The surface that this binder covers on the Tir chaperone CesT from Pandoraea is assembled from two helices, a loop rich in phenylalanine and a stretch of strand. It offers hydrophobic side chains for packing and exposed backbone for hydrogen bonding, with acidic residues along its borders.

The target sequence is: MQDLHSFHNVVGELLHHIGFFSFEPAPDQEVVSLDVEDRMSLHFGAIDQVSWFMLAEINETPTTDALAAALQANHLRADFRQPVFSLNDNGTLNCWMKMPLDGQDRTALADAFGELLDVAQALPAAN

The binder is a three-helix miniprotein of 64 residues, which starts as: MANKNAKKDYLAFLKFVEENWDKYSGETQKKMKKAIERAEKNIDDPSILTYSHLLLFLLLKEAQ

Folding the sequences together gives this model.
């Protein structure tokens, strides 16, 4: 279970910083999830020994404008990590970011999380 | 679900926001008040509380 100790520590630090003080993962838990109204779910998951992910599922069916905005956001590639939009098989969008398990302090974790939320929330809404 | 204790965590975080209320700009206070009002109306819905909680966190982070 050493593979999950780093993941549980880093996701725990993030959730504690956000104020979710009651978070206690099961020892074998590979995915941590938050429901945010009917419209969004957040997932934090272990990938391997060196990386994990944050992912926002956007449950609302995207408009054509939202699809275009998501593609435009993906075009802004930098040398640093950025959120990436993906289209699910059922036609909804998700937005995710790959994270290193090492080298991130609490502020960097919170900044990455805030950016994910900002990018996911910036999509044009349906009328 | 990490938000199974959403009410407890929200109320603890809200206490911190209220104790520091005078440090935020009037515009930030307006936005925070909207999130708090929605949470109060939906105090028994963990997913709505989680939304208000995250919005307060983002507003607090922006104010720093």
């Amino acid at each position: 279970m050493q593979d999950l100790h780093s993941f549980h520590n880093v996701v725990g630090e993030l959730l504690h910083h956000i104020g979710f003080f009651s978070f206690e993962p099961a020892p074998d838990q590979e995915v941590v999830s938050l429901d945010v109204e009917d419209r969004m779910s957040l997932h934090f998951g272990a990938i391997d020994q060196v990386s994990w992910f944050m992912l926002a599922e956007i449950n609302e069916t995207p408009t054509t404008d939202a699809l275009a905005a998501a593609l435009q956001a993906n075009h802004l590639r930098a040398d640093f990590r950025q959120p990436v939009f993906s289209l699910n098989d059922n036609g909804t969008l998700n937005c995710w970011m790959k994270m290193p398990l090492d080298g991130q302090d609490r502020t960097a974790l919170a900044d990455a999380f805030g950016e994910l939320l900002d990018v996911a929330q910036a999509l044009p809404a349906a009328n | 679900m990490a938000n199974k204790n959403a009410k407890k965590d929200y109320l603890a975080f809200l206490k911190f926001v209220e104790e520091n209320w005078d440090k935020y700009s009037g515009e930030t206070q307006k936005k925070m008040k909207k999130a708090i009002e929605r949470a109060e109306k939906n105090i028994d819905d963990p997913s709505i509380l989680t939304y208000s909680h995250l919005l307060l966190f983002l507003l607090l982070k922006e104010a720093q």

Its N-terminus lies against the CesT strand, helix 1 meets the loop from G19 to F23, and helix 3 reaches from the strand across to the target's helices. All structures and effects described here come from computational prediction, and binding has not been measured. Each mutant is compared with the reference, the best design up to that point, which is initially the starting sequence.

K61W replaces a helix 3 lysine that rests against CesT A110 and D111 and forms a salt bridge with the latter. The mutation is expected to reduce affinity. The mutant cannot be placed reliably on the target, but in this sequence the indole probably fails to make up for the lost charge pair.

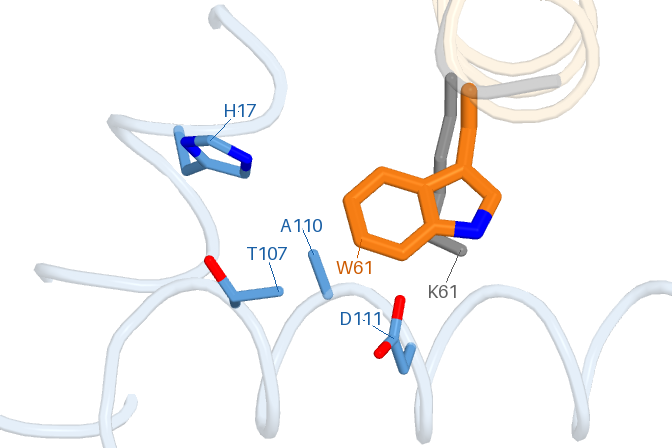
K61W overlaid on the reference pose near CesT A110 and D111, with the old side chain gray, the new one orange and target residues blue. In every panel, a dashed line is a polar contact in that particular model; the description keeps to bonds found in a majority of the models.

D9P alters helix 1, where the aspartate lies along CesT F20, F21 and S22, hydrogen bonding to the backbone of the last two and to the serine side chain. Reduced affinity is predicted, with no dependable binding geometry. Proline cannot reproduce these bonds and may also distort the helix.

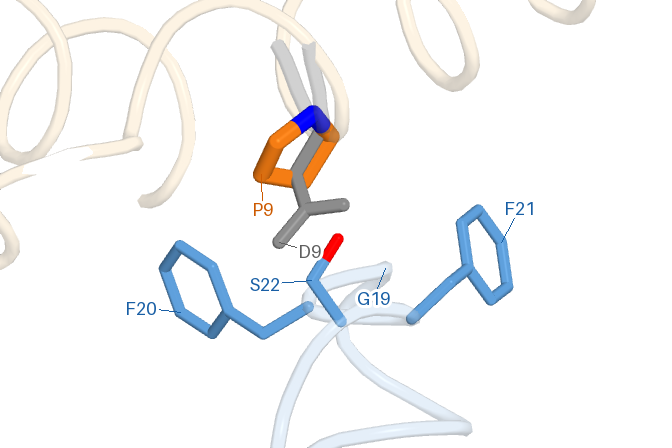
D9P superimposed on the reference pose beside CesT F20, F21 and S22.

In I48K/T50K, lysines replace two helix 3 residues: I48, which grazes CesT E37, and T50, which contacts CesT F20. The pair is expected to reduce affinity, and the new contacts are uncertain. A charge beside the phenyl ring may cost more than the nearby acids repay.

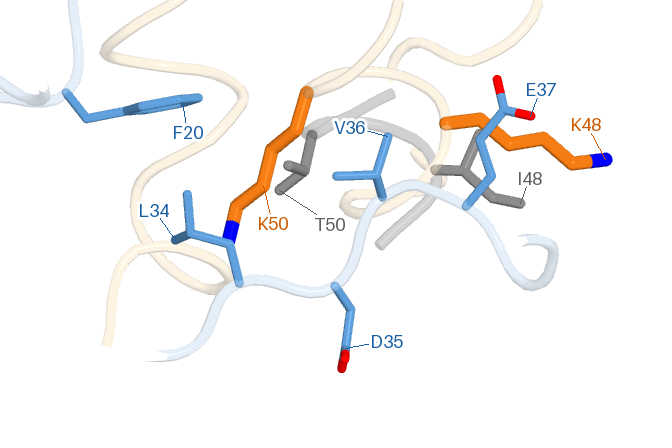
I48K/T50K with CesT F20, D35 and E37.

S47M/T50Y changes the same threonine along with S47, which touches CesT D35 and E37 and shares a main-chain hydrogen bond with E37. Predicted affinity falls, and the complex is poorly defined. Larger side chains may prevent the close approach that this bond requires.

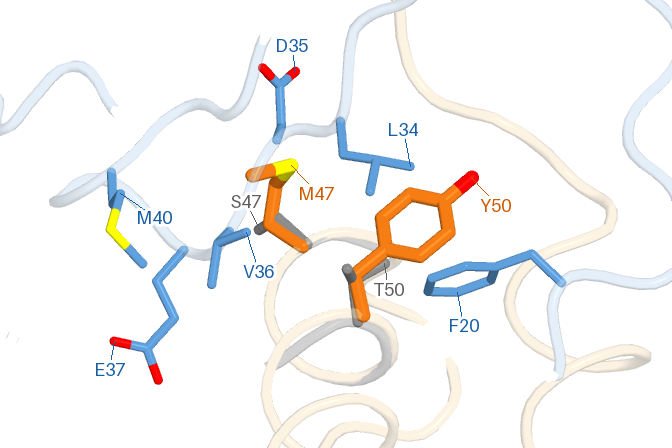
S47M/T50Y laid over the reference pose near CesT F20, D35 and E37.

F13V/S47E puts glutamate at that strand contact and shortens a helix 1 phenylalanine that only brushes CesT I18 and G19. This mutant is expected to have reduced affinity. Repulsion from the target's D35 and E37 is plausible, although no trustworthy pose emerges and the valine may contribute.

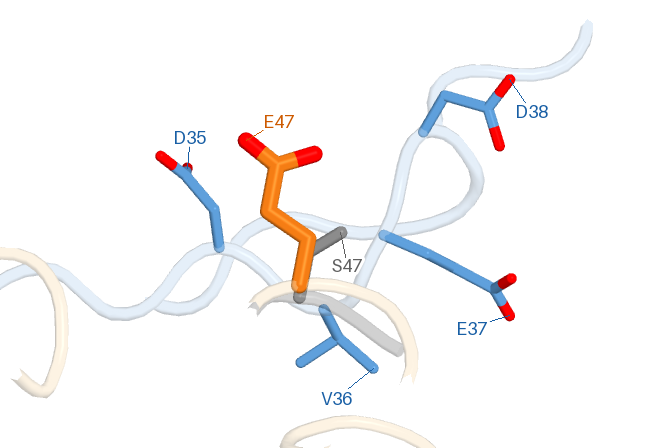
S47E beside CesT D35, E37 and D38.

M1Q/A2I changes the N-terminus. M1 lies along CesT S33, L34 and D35, while A2 touches the target's F23 and L34 and pairs with the backbone of S33. The combination is expected to enhance affinity and becomes the reference. Q1 makes only glancing contact with CesT S33, but I2 settles among the target's L15, F20, V32 and L34. Binder N3 and T50 also gain contacts with CesT D35 and L34, respectively. Better filling of a hydrophobic pocket is the likely benefit, though neither mutation is tested alone.

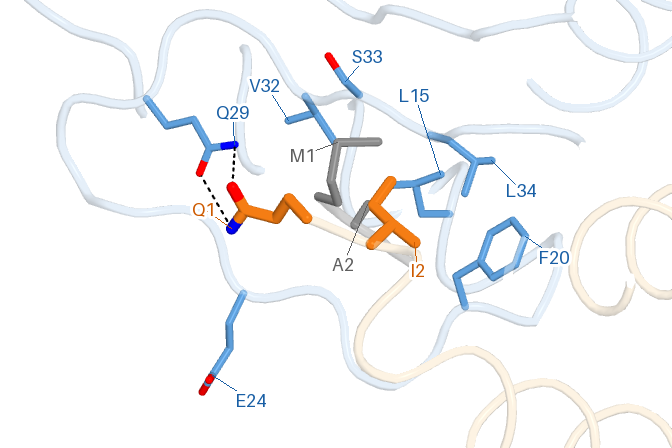
M1Q/A2I with CesT L15, F20, V32, S33 and L34.

Q1S/F57L exchanges the loosely engaged glutamine and a helix 3 phenylalanine that sits against CesT H17, I18 and A110. It is expected to reduce affinity greatly, and no reliable arrangement is found. Leucine may be too small to span the two target helices, although an effect of the serine cannot be excluded.

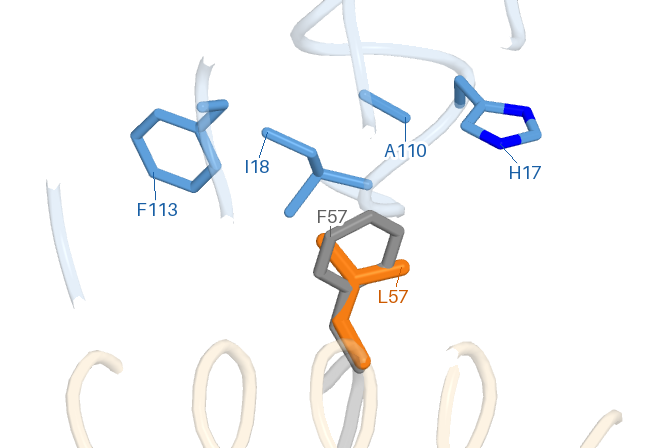
F57L overlaid on the reference pose among CesT H17, I18, A110 and F113.

Q1R/N3S varies the first residue together with N3, which leans on CesT D35 and hydrogen bonds to its backbone. A large reduction in affinity is predicted. The binder's placement is uncertain, so it is only a conjecture that serine falls short of the strand.

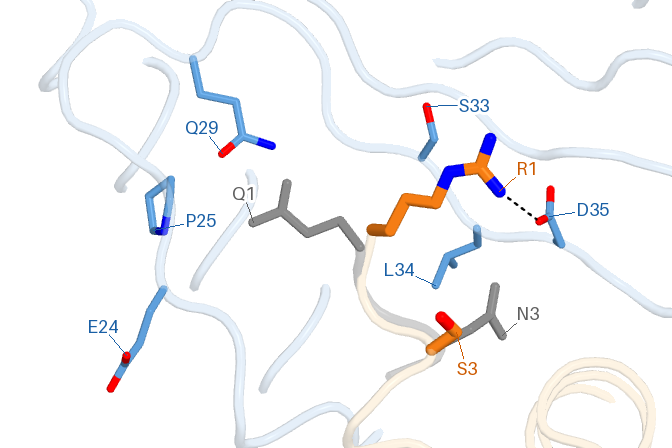
Q1R/N3S near CesT S33, L34 and D35.

Q1R/I2F combines the same arginine with a replacement for the isoleucine lodged among CesT L15, F20, V32 and L34. These mutations are expected to reduce affinity. R1 forms a salt bridge with CesT D35, but binder N3 loses its packing there, and F2 keeps only the target's V32 and L34. The rigid ring seems to fit the pocket less well than isoleucine.

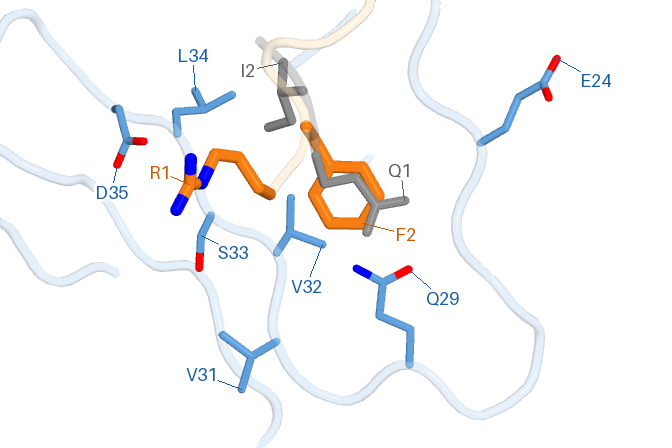
Q1R/I2F with CesT V32, L34 and D35.

F57W enlarges the aromatic side chain facing CesT H17, I18 and A110. This single mutation is expected to enhance affinity and is carried forward. Tryptophan keeps those partners and adds the target's F113 and G114, while binder Y51 gains contact with CesT R39. Because glycine has no side chain, it probably leaves room for the broad indole to lie close to the helix.

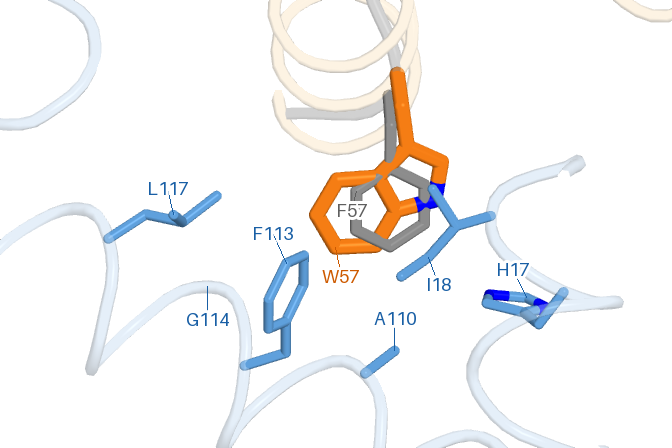
F57W among CesT H17, I18, A110, F113 and G114.

N3V/L55A removes an asparagine that now touches CesT L34 and D35 and bonds to the D35 backbone, along with a helix 3 leucine that has no persistent target contact. Affinity is expected to fall. Neither new residue engages the target steadily, and binder I2, D9 and A12 lose packing against CesT F20, S22 and F21, respectively. Losing the hydrogen bond may loosen helix 1, or the alanine may weaken the binder's own fold.

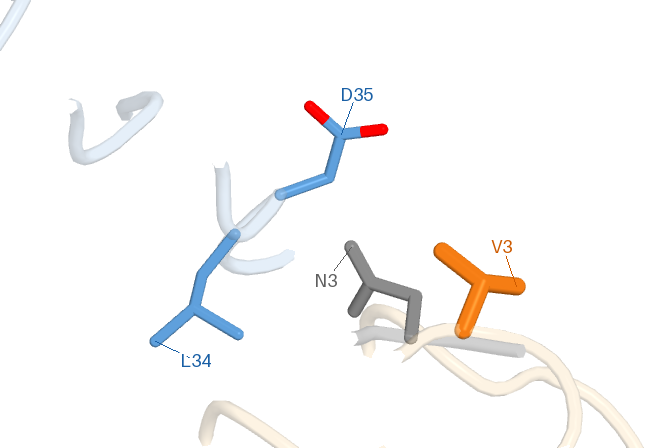
N3V beside CesT L34 and D35.

N3E/D9N changes that asparagine and the aspartate bonded to CesT F21 and S22. The prediction is reduced affinity. E3 brings its negative charge close to CesT D35, and N9 touches only CesT F20, without the hydrogen bonds. Binder I2 and T50 also lose the target's L15 and L34, respectively. Repulsion at the strand and a looser hold on the loop could both contribute.

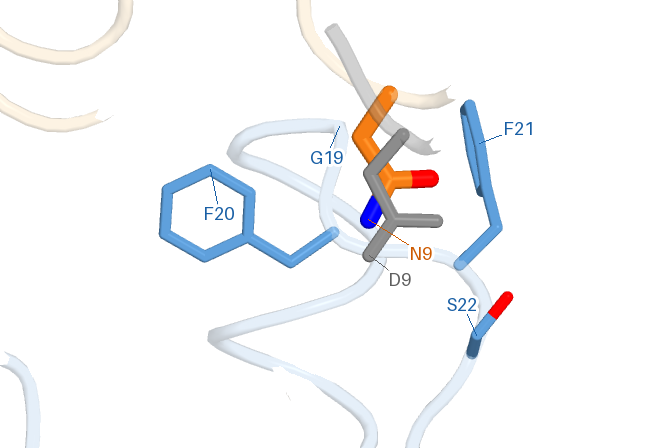
D9N with CesT G19, F20, F21 and S22.

E62K reverses the charge of a helix 3 residue that has no stable partner on the target. It is expected to reduce affinity. K62 does form a salt bridge with CesT D118, and Q1 gains a hydrogen bond to CesT Q29, but N3 and Y51 lose contact with the target's L34 and R39. These contacts do not clearly explain the result, though exposed salt bridges often contribute little.

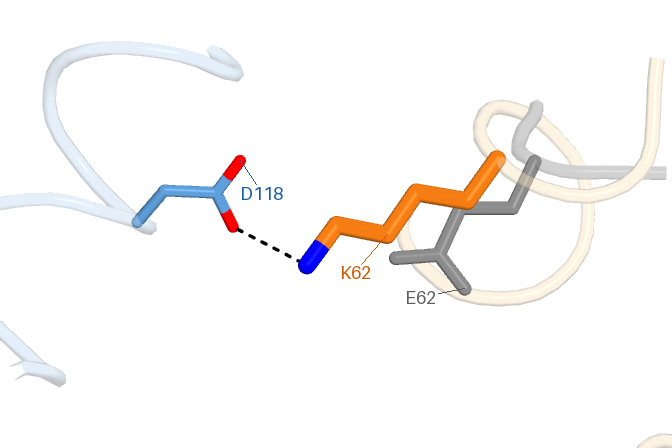
E62K and CesT D118.

F16I/K61W replaces a helix 1 phenylalanine that lacks lasting target contact, as well as the lysine that touches CesT A110 and pairs with D111. Together the mutations are expected to enhance affinity, and both enter the reference. I16 reaches CesT F21, while W61 hydrogen bonds to the target's D111 and lies across D111, G114 and E115. Since K61W alone is unfavorable in the starting sequence, the gain may come from I16, or from a setting that now includes W57 one helical turn away. The comparison cannot separate these possibilities.

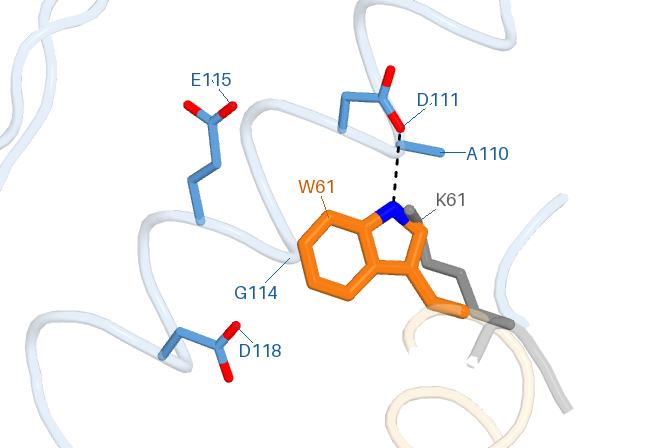
K61W beside CesT D111, G114 and E115.

D9N/R38K makes two conservative exchanges, at the aspartate bonded to CesT F21 and S22 and at the helix 2 arginine paired with CesT E37. It is expected to reduce affinity sharply. K38 preserves the salt bridge, whereas N9 keeps contact with CesT F20 and the backbone bond to F21 but releases S22. Binder I48 also loses CesT E37, and Y51 and L58 lose CesT L123. A neutral amide is probably a poorer acceptor for the loop than a carboxylate, although the lysine may share responsibility.

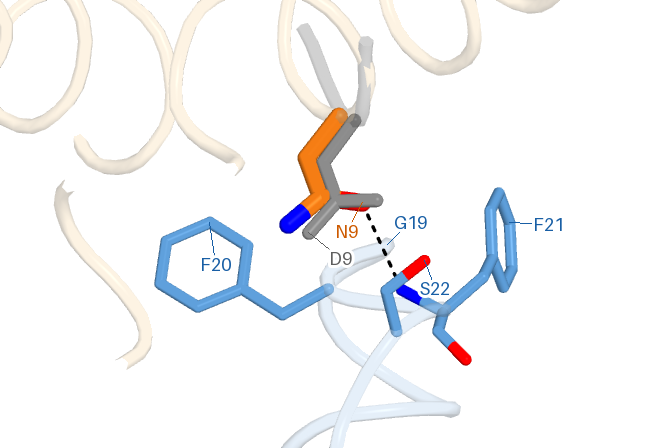
D9N against the CesT loop from G19 to S22.

I2W/S47E alters the isoleucine now surrounded by CesT L15, F20, F23 and L34, and the serine whose backbone pairs with CesT E37. Predicted affinity is greatly reduced. W2 still occupies the pocket and bonds to the backbone of CesT S33. E47, however, loses the main-chain bond and approaches the target's D35 and D38, while binder Y51 and L58 part from CesT L123. Charge repulsion would fit both mutants containing S47E, but the bulky indole may also shift the binder.

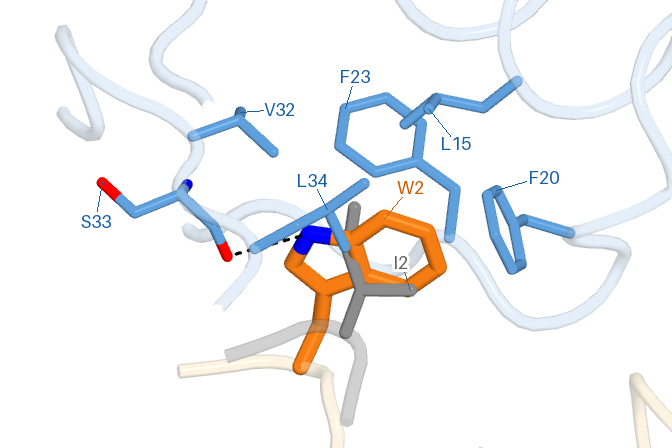
I2W among CesT L15, F20, V32, S33 and L34.

I16L substitutes an isomer for the residue touching CesT F21. The mutation is expected to reduce affinity. Leucine touches the same ring, so the contacts offer no explanation; its different branching may alter the fit.

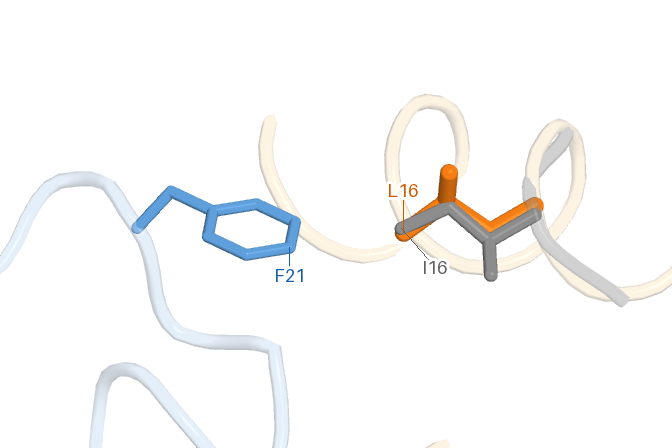
I16L next to CesT F21.

N3L/W61H replaces the asparagine bonded to the CesT D35 backbone and the tryptophan covering CesT D111, G114 and E115. Reduced affinity is expected. L3 trades the hydrogen bond for packing against CesT L34. H61 still bonds to the target's D111 and touches A110, but no longer covers G114 or E115. Either the missing bond or the smaller ring could account for the loss.

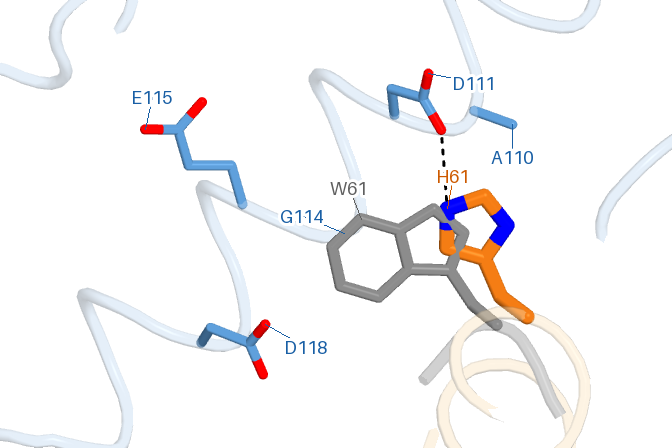
W61H with CesT A110, D111, G114 and E115.

The best design of the series carries M1Q/A2I/F16I/F57W/K61W. Its interface is modelled with confidence, and its predicted affinity is far above that of the starting design.

Its sequence is: QINKNAKKDYLAFLKIVEENWDKYSGETQKKMKKAIERAEKNIDDPSILTYSHLLLWLLLWEAQ

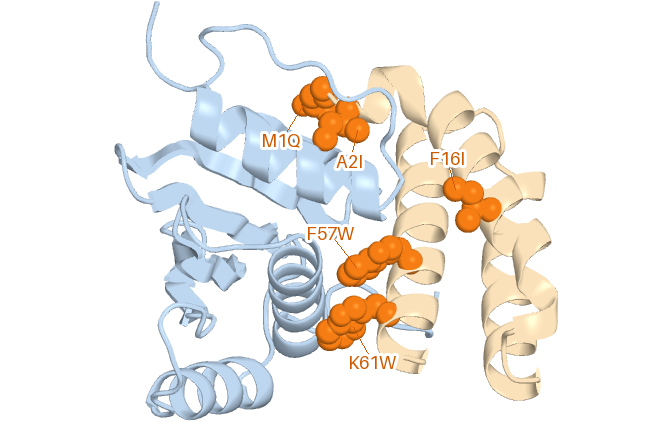
The final complex, with CesT pale blue, the binder pale orange and side chains that differ from the start shown as orange spheres.

Against CesT, the predictions favor well-fitted hydrophobic side chains combined with hydrogen bonds to exposed backbone. Isoleucine at binder position 2 suits the pocket around the target's L15, F20 and L34. Tryptophan at 57, the only favorable mutation tested alone, spans the target helices from H17 and I18 to F113 and G114. I16 and W61 are favored as a pair, extending coverage to CesT F21 and E115. Binder Y51, H53, L54 and L58 supply further packing along helix 3, although alternatives there are untested.

Among the binder's polar positions, the predictions favor aspartate at 9 for the CesT loop at F21 and S22, asparagine at 3 for the CesT D35 backbone, and small neutral residues at 47 and 50, with R38 retained opposite CesT E37. They disfavor mutants that put acids at 3 or 47, bulk at 47 or 50, aromatic rings at 2 or a smaller residue at 57, though this evidence comes from paired mutations. The acidic border invites added positive charge, yet neither mutant that forms a new salt bridge there is expected to enhance affinity.